Designing a nanobody against a ParB/Sulfiredoxin domain

How does a small protein grip a surface that is greasy in one place and charged in the next? This site on a ParB/Sulfiredoxin domain-containing protein from Burkholderiales mixes hydrophobic strand residues with polar loops and both acidic and basic side chains. A binder that covers the former must find partners for any polar groups it buries. All structures and binding outcomes here are computed, not measured.

The target sequence is: MREERLDPLLVQLVAQGATLEESHRDGRRYTLIAGHQRLPISAVLGVKLEREGHIRPLCRLSSKTLWVASN

The starting nanobody, our first working design, is: QVQLVESGGGLVQAGGSLRLSCAASGSIAGAAFIGWYRQAPGKQRELVAAIFQDGSTSYADSVKGRFTLSRDNAKNTVYLQMNSLKPEDTAVYYCNVYKGREYWGQGTQVTVSS

Here is the predicted structure of the unmutated complex.
Amino acid sequence: MREERLDPLLVQLVAQGATLEESHRDGRRYTLIAGHQRLPISAVLGVKLEREGHIRPLCRLSSKTLWVASN
Amino acid sequence: QVQLVESGGGLVQAGGSLRLSCAASGSIAGAAFIGWYRQAPGKQRELVAAIFQDGSTSYADSVKGRFTLSRDNAKNTVYLQMNSLKPEDTAVYYCNVYKGREYWGQGTQVTVSS
Repeated sequence: MREERLDPLLVQLVAQGATLEESHRDGRRYTLIAGHQRLPISAVLGVKLEREGHIRPLCRLSSKTLWVASN
Repeated sequence: QVQLVESGGGLVQAGGSLRLSCAASGSIAGAAFIGWYRQAPGKQRELVAAIFQDGSTSYADSVKGRFTLSRDNAKNTVYLQMNSLKPEDTAVYYCNVYKGREYWGQGTQVTVSS
């Protein structure tokens, strides 16, 4: 499998206020949250967003972490 | 822009109850996060209770069973019902909302005397 690339549109959505919910219960699943919409995001992309400095933790709980744009 | 105003804090004896309110000036429907934090003197701010975008809630272990988070969509207001208060609950309580960006209220002081 080829490495997933960060879509510039995903980075832009996060910068404009979309958030990522990381579930710890279901094998580290990420969900993009934009208003009322929820869209599953691969764990590879979630990790890349963090590694490349696009997101920071807003809150960390045992069952989940909510990630928001890095300022 | 959303403005958040907390109210309902005050001085109460241990074992007592208080209800905090957080009134939002703009819509918080669809917010990724709505919650209450508290900060005691000399300590870091800590999460007390939260509602997530899917409606699920979470509570700090130290308040579970004593505090209840709720919302009134018609009034665009979030409540924190605090029962069986203890001196260690003494703190400034802050309302926090993330919708597009992060919003904080000014805080309301809760003081629990022994």

Residues are numbered sequentially along each chain, not by an antibody scheme, and every replacement is in the binder.

What is the net effect on binding of G30D with Y98V? A predicted loss. The binder's Gly30, in CDR1, only grazes the target's Gly35 and His36, while Tyr98, in CDR3, lies against the target's Thr19, Leu58 and Val68. Valine may be too short to span that patch, but the mutant cannot be placed reliably, and either replacement could be responsible.

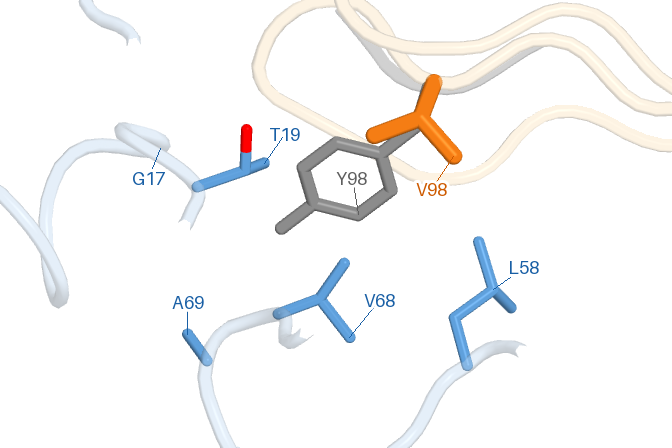
Y98V near the target's Thr19, Leu58 and Val68, with the old side chain gray, the new one orange and target residues blue. Each close-up shows one of several predicted models, with close polar atoms joined by dashes; the text counts only contacts that most of the models share.

Is predicted binding lower or higher after F33N? Essentially the same. In CDR1, Phe33 covers the target's Leu58, Cys59 and Leu66, whereas asparagine reaches only Leu66. New contacts elsewhere may compensate, including a salt bridge from the binder's Asp54 to the target's Lys64. The working design keeps Phe33.

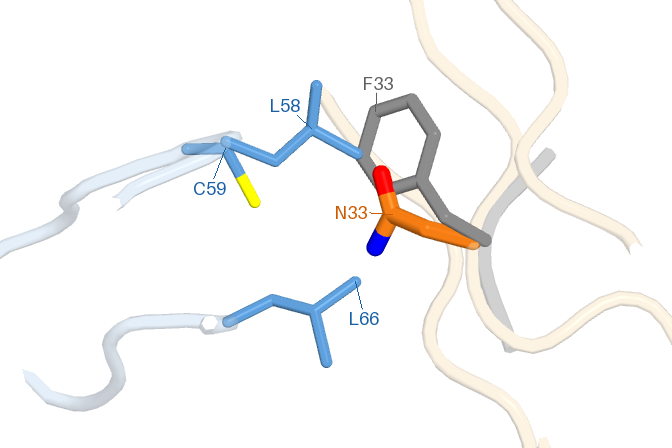
F33N beside the target's Leu58, Cys59 and Leu66.

Does the mutant with G30S and F33W bind more tightly or more loosely? Far more loosely, by prediction. Serine adds a hydroxyl near the target's Gly35 and His36, and tryptophan enlarges the ring facing its Leu58, Cys59 and Leu66. Crowding is possible, but no dependable structure emerges to show it.

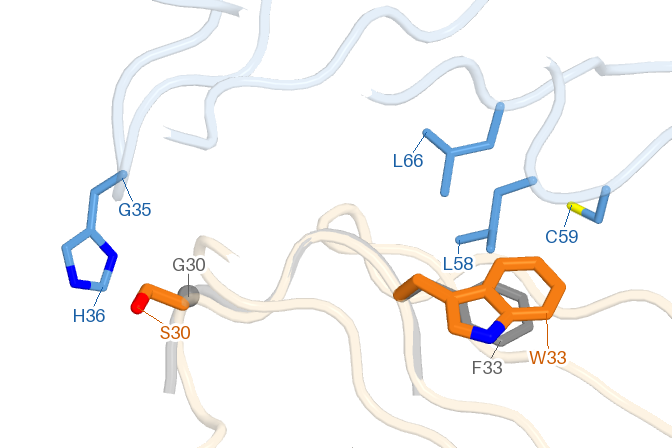
F33W and G30S with the target's Gly35, His36, Leu58, Cys59 and Leu66.

What does F52L do to binding? It has no net effect in the model. Phe52, in CDR2, rests on the target's Cys59, Leu61 and Lys64, and the smaller leucine retains only Leu61. The target's Lys64 trades a hydrogen bond with the binder's Ser56 for a salt bridge with Asp54, perhaps offsetting the lost packing. Phe52 stays.

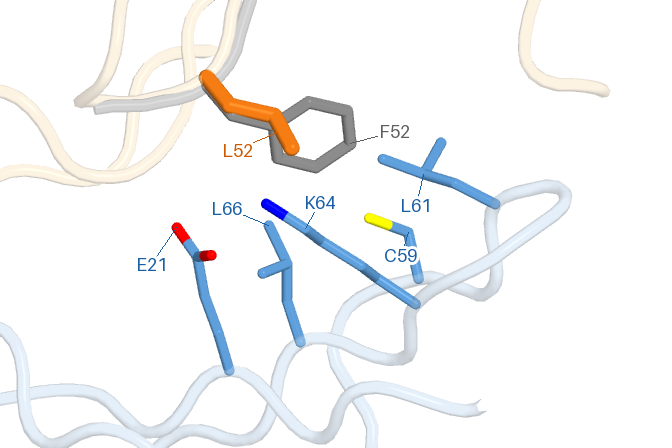
F52L near the target's Cys59, Leu61 and Lys64.

Is binding lower or higher after A29T and Y98H? It is predicted to be much lower. Ala29, in CDR1, scarcely meets the target's His36. Histidine at 98 offers a smaller, more polar ring to the target's Thr19, Leu58 and Val68, plausibly a poor match, though the binding geometry is uncertain and threonine's share unknown.

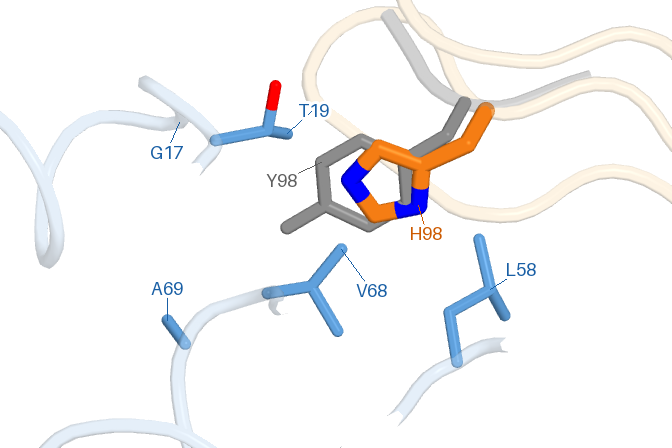
Y98H facing the target's Thr19, Leu58 and Val68.

Do Q53F and Y98F tighten or loosen binding? They are expected to loosen it greatly. Gln53, in CDR2, packs against the target's Ile33 and Arg38 and hydrogen-bonds to Arg38 and the backbone of Gly35 and His36. Phenylalanine's ring cannot make those bonds, and at 98 it lacks tyrosine's hydroxyl. With no trustworthy placement, either loss might matter.

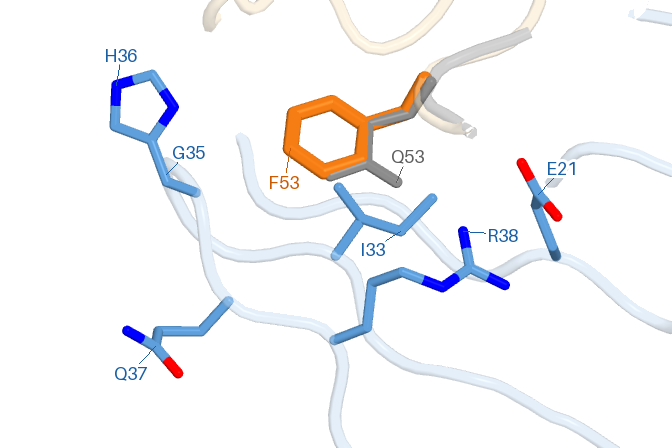
Q53F among the target's Ile33, Gly35, His36 and Arg38.

What is the net effect of F52I? A computed loss, with no convincing bound arrangement. Leucine was tolerated against the target's Leu61, so losing the aromatic ring seems an insufficient explanation. Isoleucine branches closer to the backbone and may fit this position less well.

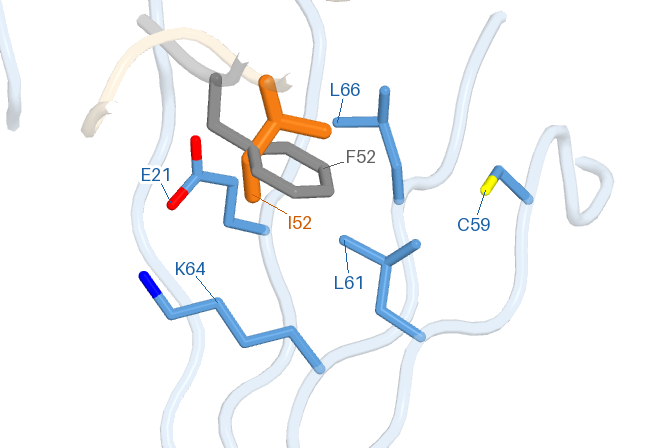
F52I beside the target's Cys59, Leu61 and Lys64.

Is predicted binding lower or higher after G30H and S58E? Higher. His30 now packs against the target's Gly35 and His36, which glycine only brushed. In CDR2, Ser58 hardly reached the target's Leu61, but glutamate lies along it and hydrogen-bonds to the target's Ser63. Both seem to fill unused space, although their contributions cannot be separated. Both enter the working design.

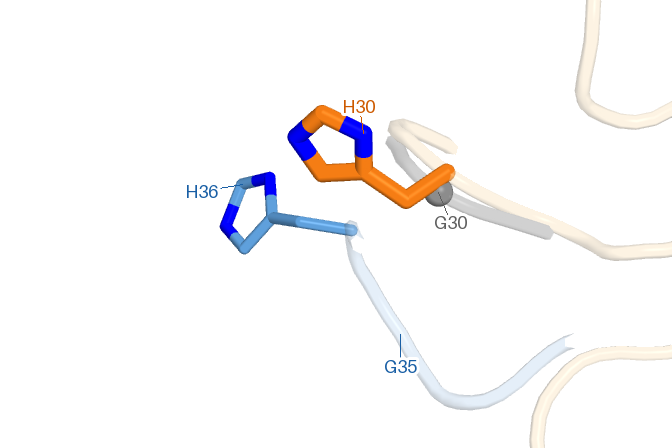
G30H next to the target's Gly35 and His36.

Does the E58K mutant hold the target more tightly or more loosely? More loosely, in the prediction. Lysine still lies on the target's Leu61 but loses the bond to Ser63, and the binder's framework Leu47 loses contact with Leu61. Length alone appears insufficient: a hydrogen-bond acceptor probably suits this loop better than a positive charge near the target's Lys64.

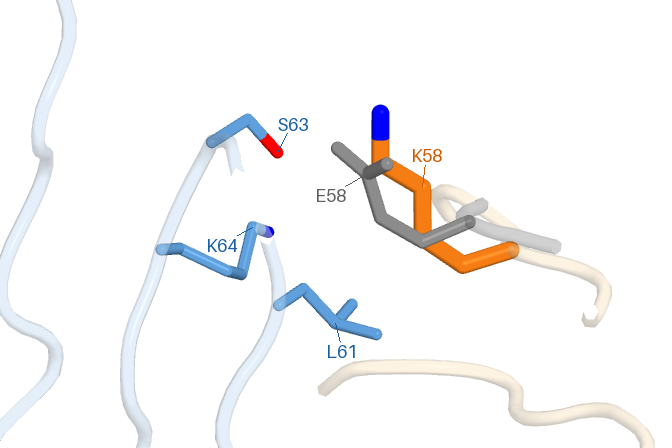
E58K with the target's Leu61, Ser63 and Lys64.

What is the net effect of F33W with Y98F? A large predicted loss. Trp33 keeps phenylalanine's contacts and adds the target's Leu61, while Phe98 still meets the target's Thr19, Leu58 and Val68. These contacts do not explain the result, a reminder that touching more residues need not mean a better fit.

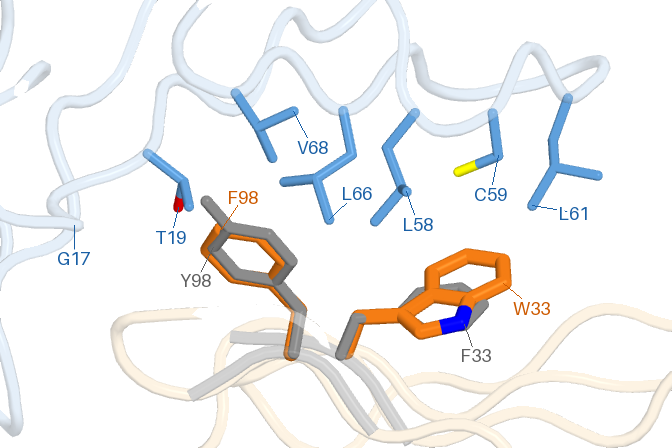
Y98F and F33W against the target's Thr19, Leu58, Cys59, Leu61, Leu66 and Val68.

Is binding lower or higher after D54Q and E102L? Far lower, as modelled. In the working design, Asp54 in CDR2 forms a salt bridge with the target's Arg38, and Glu102 in CDR3 forms one with its Arg56. The neutral replacements keep their packing, on the target's Arg38 and Leu58 respectively, but lose both bridges. The binder's Gln53 also loses its bond to the target's His36 backbone. These losses seem to outweigh relieving Asp54's repulsion from the target's Glu21.

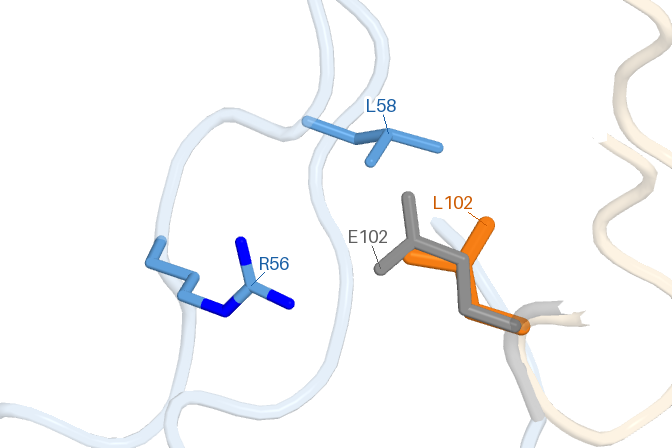
E102L near the target's Arg56 and Leu58.

Do Q53H and G100Y make binding tighter or looser? Tighter, by prediction. Histidine preserves glutamine's packing and its bonds to the target's Arg38 and Gly35 backbone, and exchanges the His36 backbone bond for packing on that residue. In CDR3, Gly100 merely skimmed the target's Gln16 and Gly17, whereas tyrosine lies against Gly35. The binder's Asp54 also pairs with the target's Lys64, and Glu58 gains bonds to the target's Ser62. Added ring surface with polar bonding retained may explain the gain, and both replacements are carried forward.

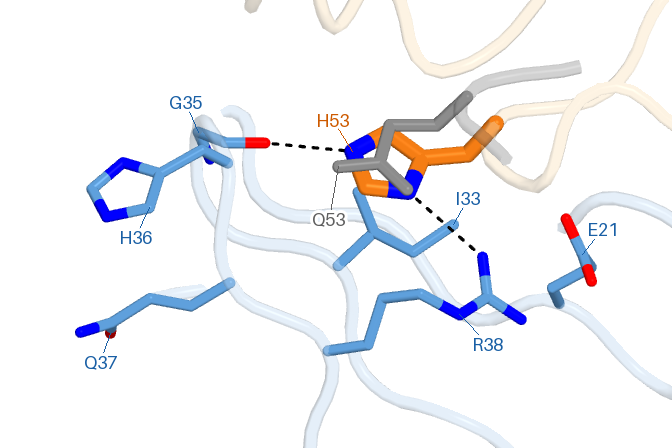
Q53H with the target's Ile33, Gly35, His36 and Arg38.

What does F52W do to binding? It gives a predicted gain. Phe52 at this stage touches the target's Leu61 and Lys64, and tryptophan extends to Cys59 too. The broader ring probably fills this patch better, and the binder's Asp54 no longer sits close to the target's like-charged Glu21. Trp52 joins the working design, although Phe33 loses the target's Leu58 and Ser56 its bond to the target's Lys64.

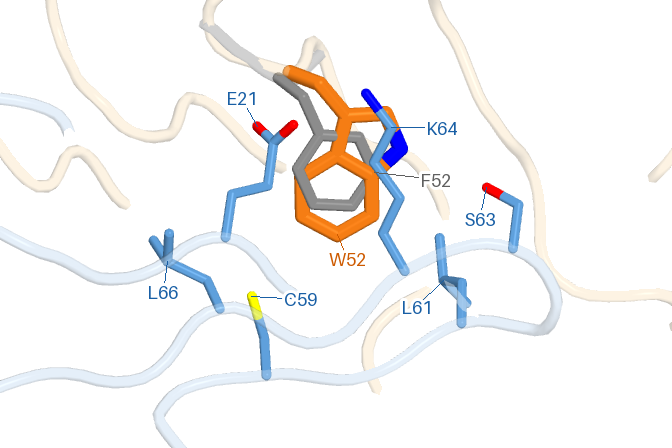
F52W over the target's Cys59, Leu61 and Lys64.

Is computed binding lower or higher after H30Q and A32R? Much lower. Gln30 hydrogen-bonds to the target's His36 but gives up histidine's packing on Gly35. In CDR1, Arg32 keeps alanine's contact with the target's Thr19, reaches Ile33 and bonds to the Gly17 backbone. However, the binder's His53 loses its Gly35 bond and His36 packing, so the new contacts may come at a neighbour's expense.

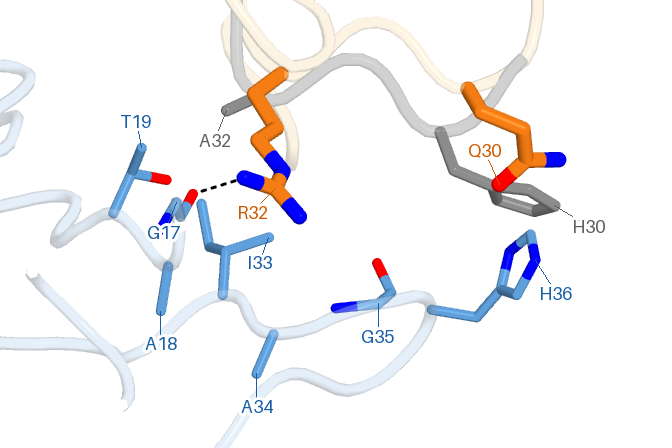
A32R and H30Q near the target's Gly17, Thr19, Ile33, Gly35 and His36.

Does the mutant with W52F and E58G bind more tightly or more loosely? It is expected to bind far more loosely. Phenylalanine touches the same target residues as tryptophan, but glycine abandons glutamate's bonds to the side chains and backbone of the target's Ser62 and Ser63 and barely reaches Leu61. That lost network is a likely cost, and the smaller ring may add to it.

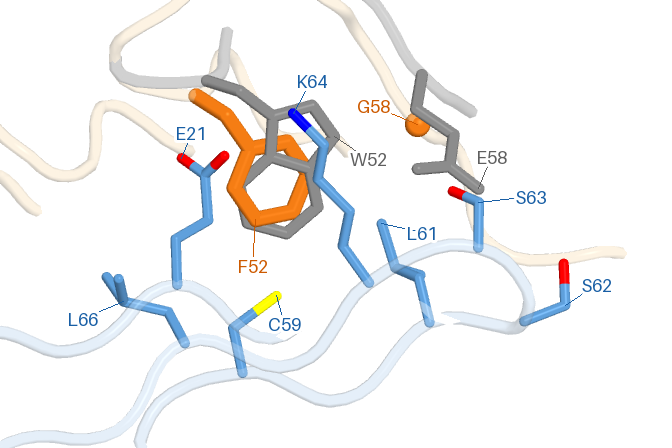
W52F and E58G with the target's Cys59, Leu61, Ser62, Ser63 and Lys64.

What is the net effect of S56N and Y59F? Essentially none is predicted. These CDR2 positions are peripheral: Ser56 now only brushes the target's Lys64, asparagine makes no lasting contact, and either ring at 59 just grazes the target's Leu61. The working design is unchanged.

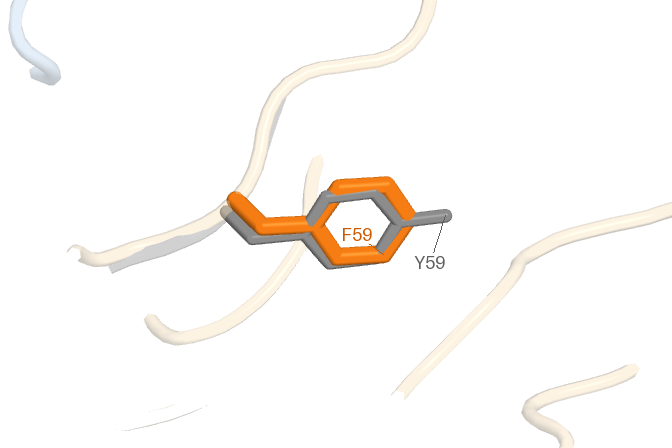
Y59F, with no target residue close enough to be drawn.

Is binding lower or higher after W52F and E102D? Far lower, in the model. Phenylalanine keeps the target's Leu61 and Lys64 but swaps Cys59 for Leu66, and the binder's Asp54 again approaches the target's Glu21. Either acid at 102 scarcely touches the target's Leu58. Losing tryptophan is a plausible cause, though the contacts do not explain so large a drop.

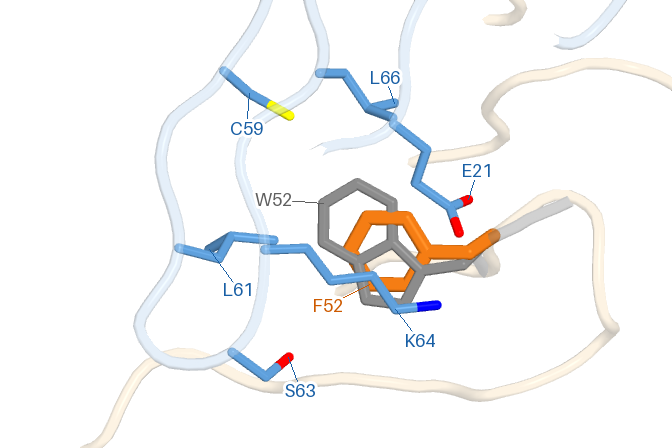
W52F near the target's Glu21, Cys59, Leu61, Lys64 and Leu66.

Do S56G and Y59D tighten or loosen binding? Neither; predicted binding is about the same. Faint contacts with the target's Lys64 and Leu61 disappear, as does one bond from the binder's Glu58 to the target's Ser62. These edge positions again seem to contribute little, and neither replacement is kept.

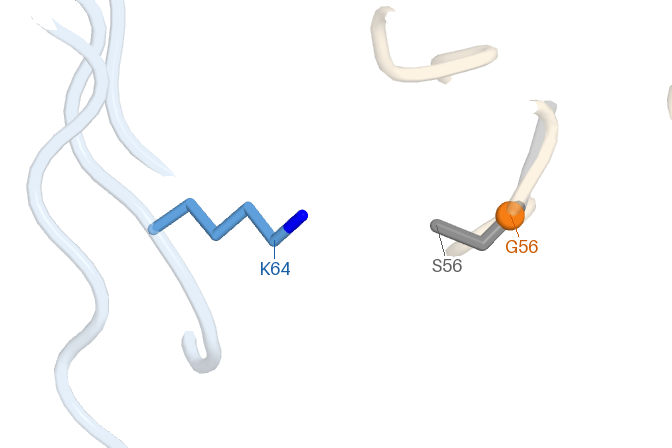
S56G beside the target's Lys64.

What is the net effect of F33N with Y98L? A large computed loss, without a reliable bound structure. Phe33 had covered the target's Cys59 and Leu66, and Tyr98 its Thr19, Leu58 and Val68. F33N alone was tolerated in the starting design, so suspicion falls on Y98L, although the surroundings have since changed.

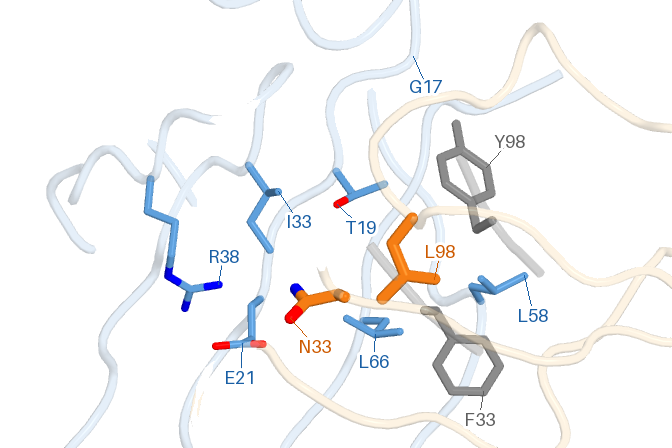
Y98L and F33N with the target's Thr19, Leu58 and Leu66.

The best design carries G30H, F52W, Q53H, S58E and G100Y. It has a confidently modelled interface and is predicted to bind far better than the start.

Its sequence is: QVQLVESGGGLVQAGGSLRLSCAASGSIAHAAFIGWYRQAPGKQRELVAAIWHDGSTEYADSVKGRFTLSRDNAKNTVYLQMNSLKPEDTAVYYCNVYKYREYWGQGTQVTVSS

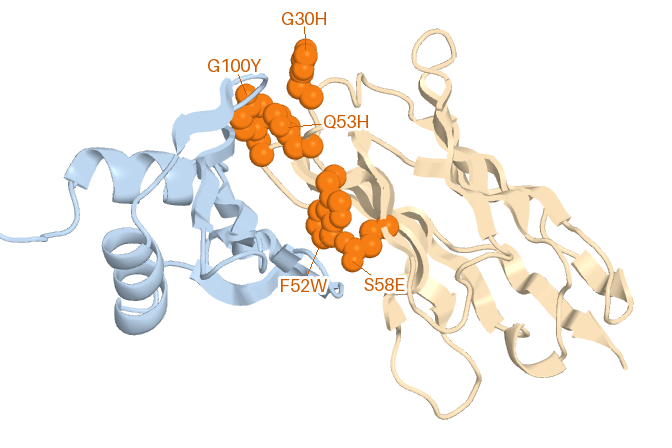
The final complex, with the target pale blue, the binder pale orange and side chains that differ from the start as orange spheres.

So what does this target want? The predictions favor broad rings on its hydrophobic strands: tryptophan at binder position 52 over the target's Cys59, Leu61 and Lys64, and tyrosine at 98 over its Thr19, Leu58 and Val68. Every mutant lacking Tyr98 fares worse, though each carries a second replacement. The binder's Ala32, Phe33 and Leu47 complete this packing.

Around the target's Gly35 and His36, the predictions favor rings that also carry polar groups: His30, His53, which also bonds to the target's Arg38, and Tyr100, which finally rests on the target's Gly17 and bonds to the Gly35 backbone. They also favor acids, with Glu58 bonding to the target's Ser62 and Ser63, and Asp54 pairing with its Lys64. Binder positions 56 and 59 appear tolerant.

The predictions disfavor isoleucine at 52 and lysine at 58. On the weaker evidence of paired replacements, they also argue against tryptophan at 33, arginine at 32, phenylalanine at 53, glycine at 58 and removing the charges at 54 and 102 together.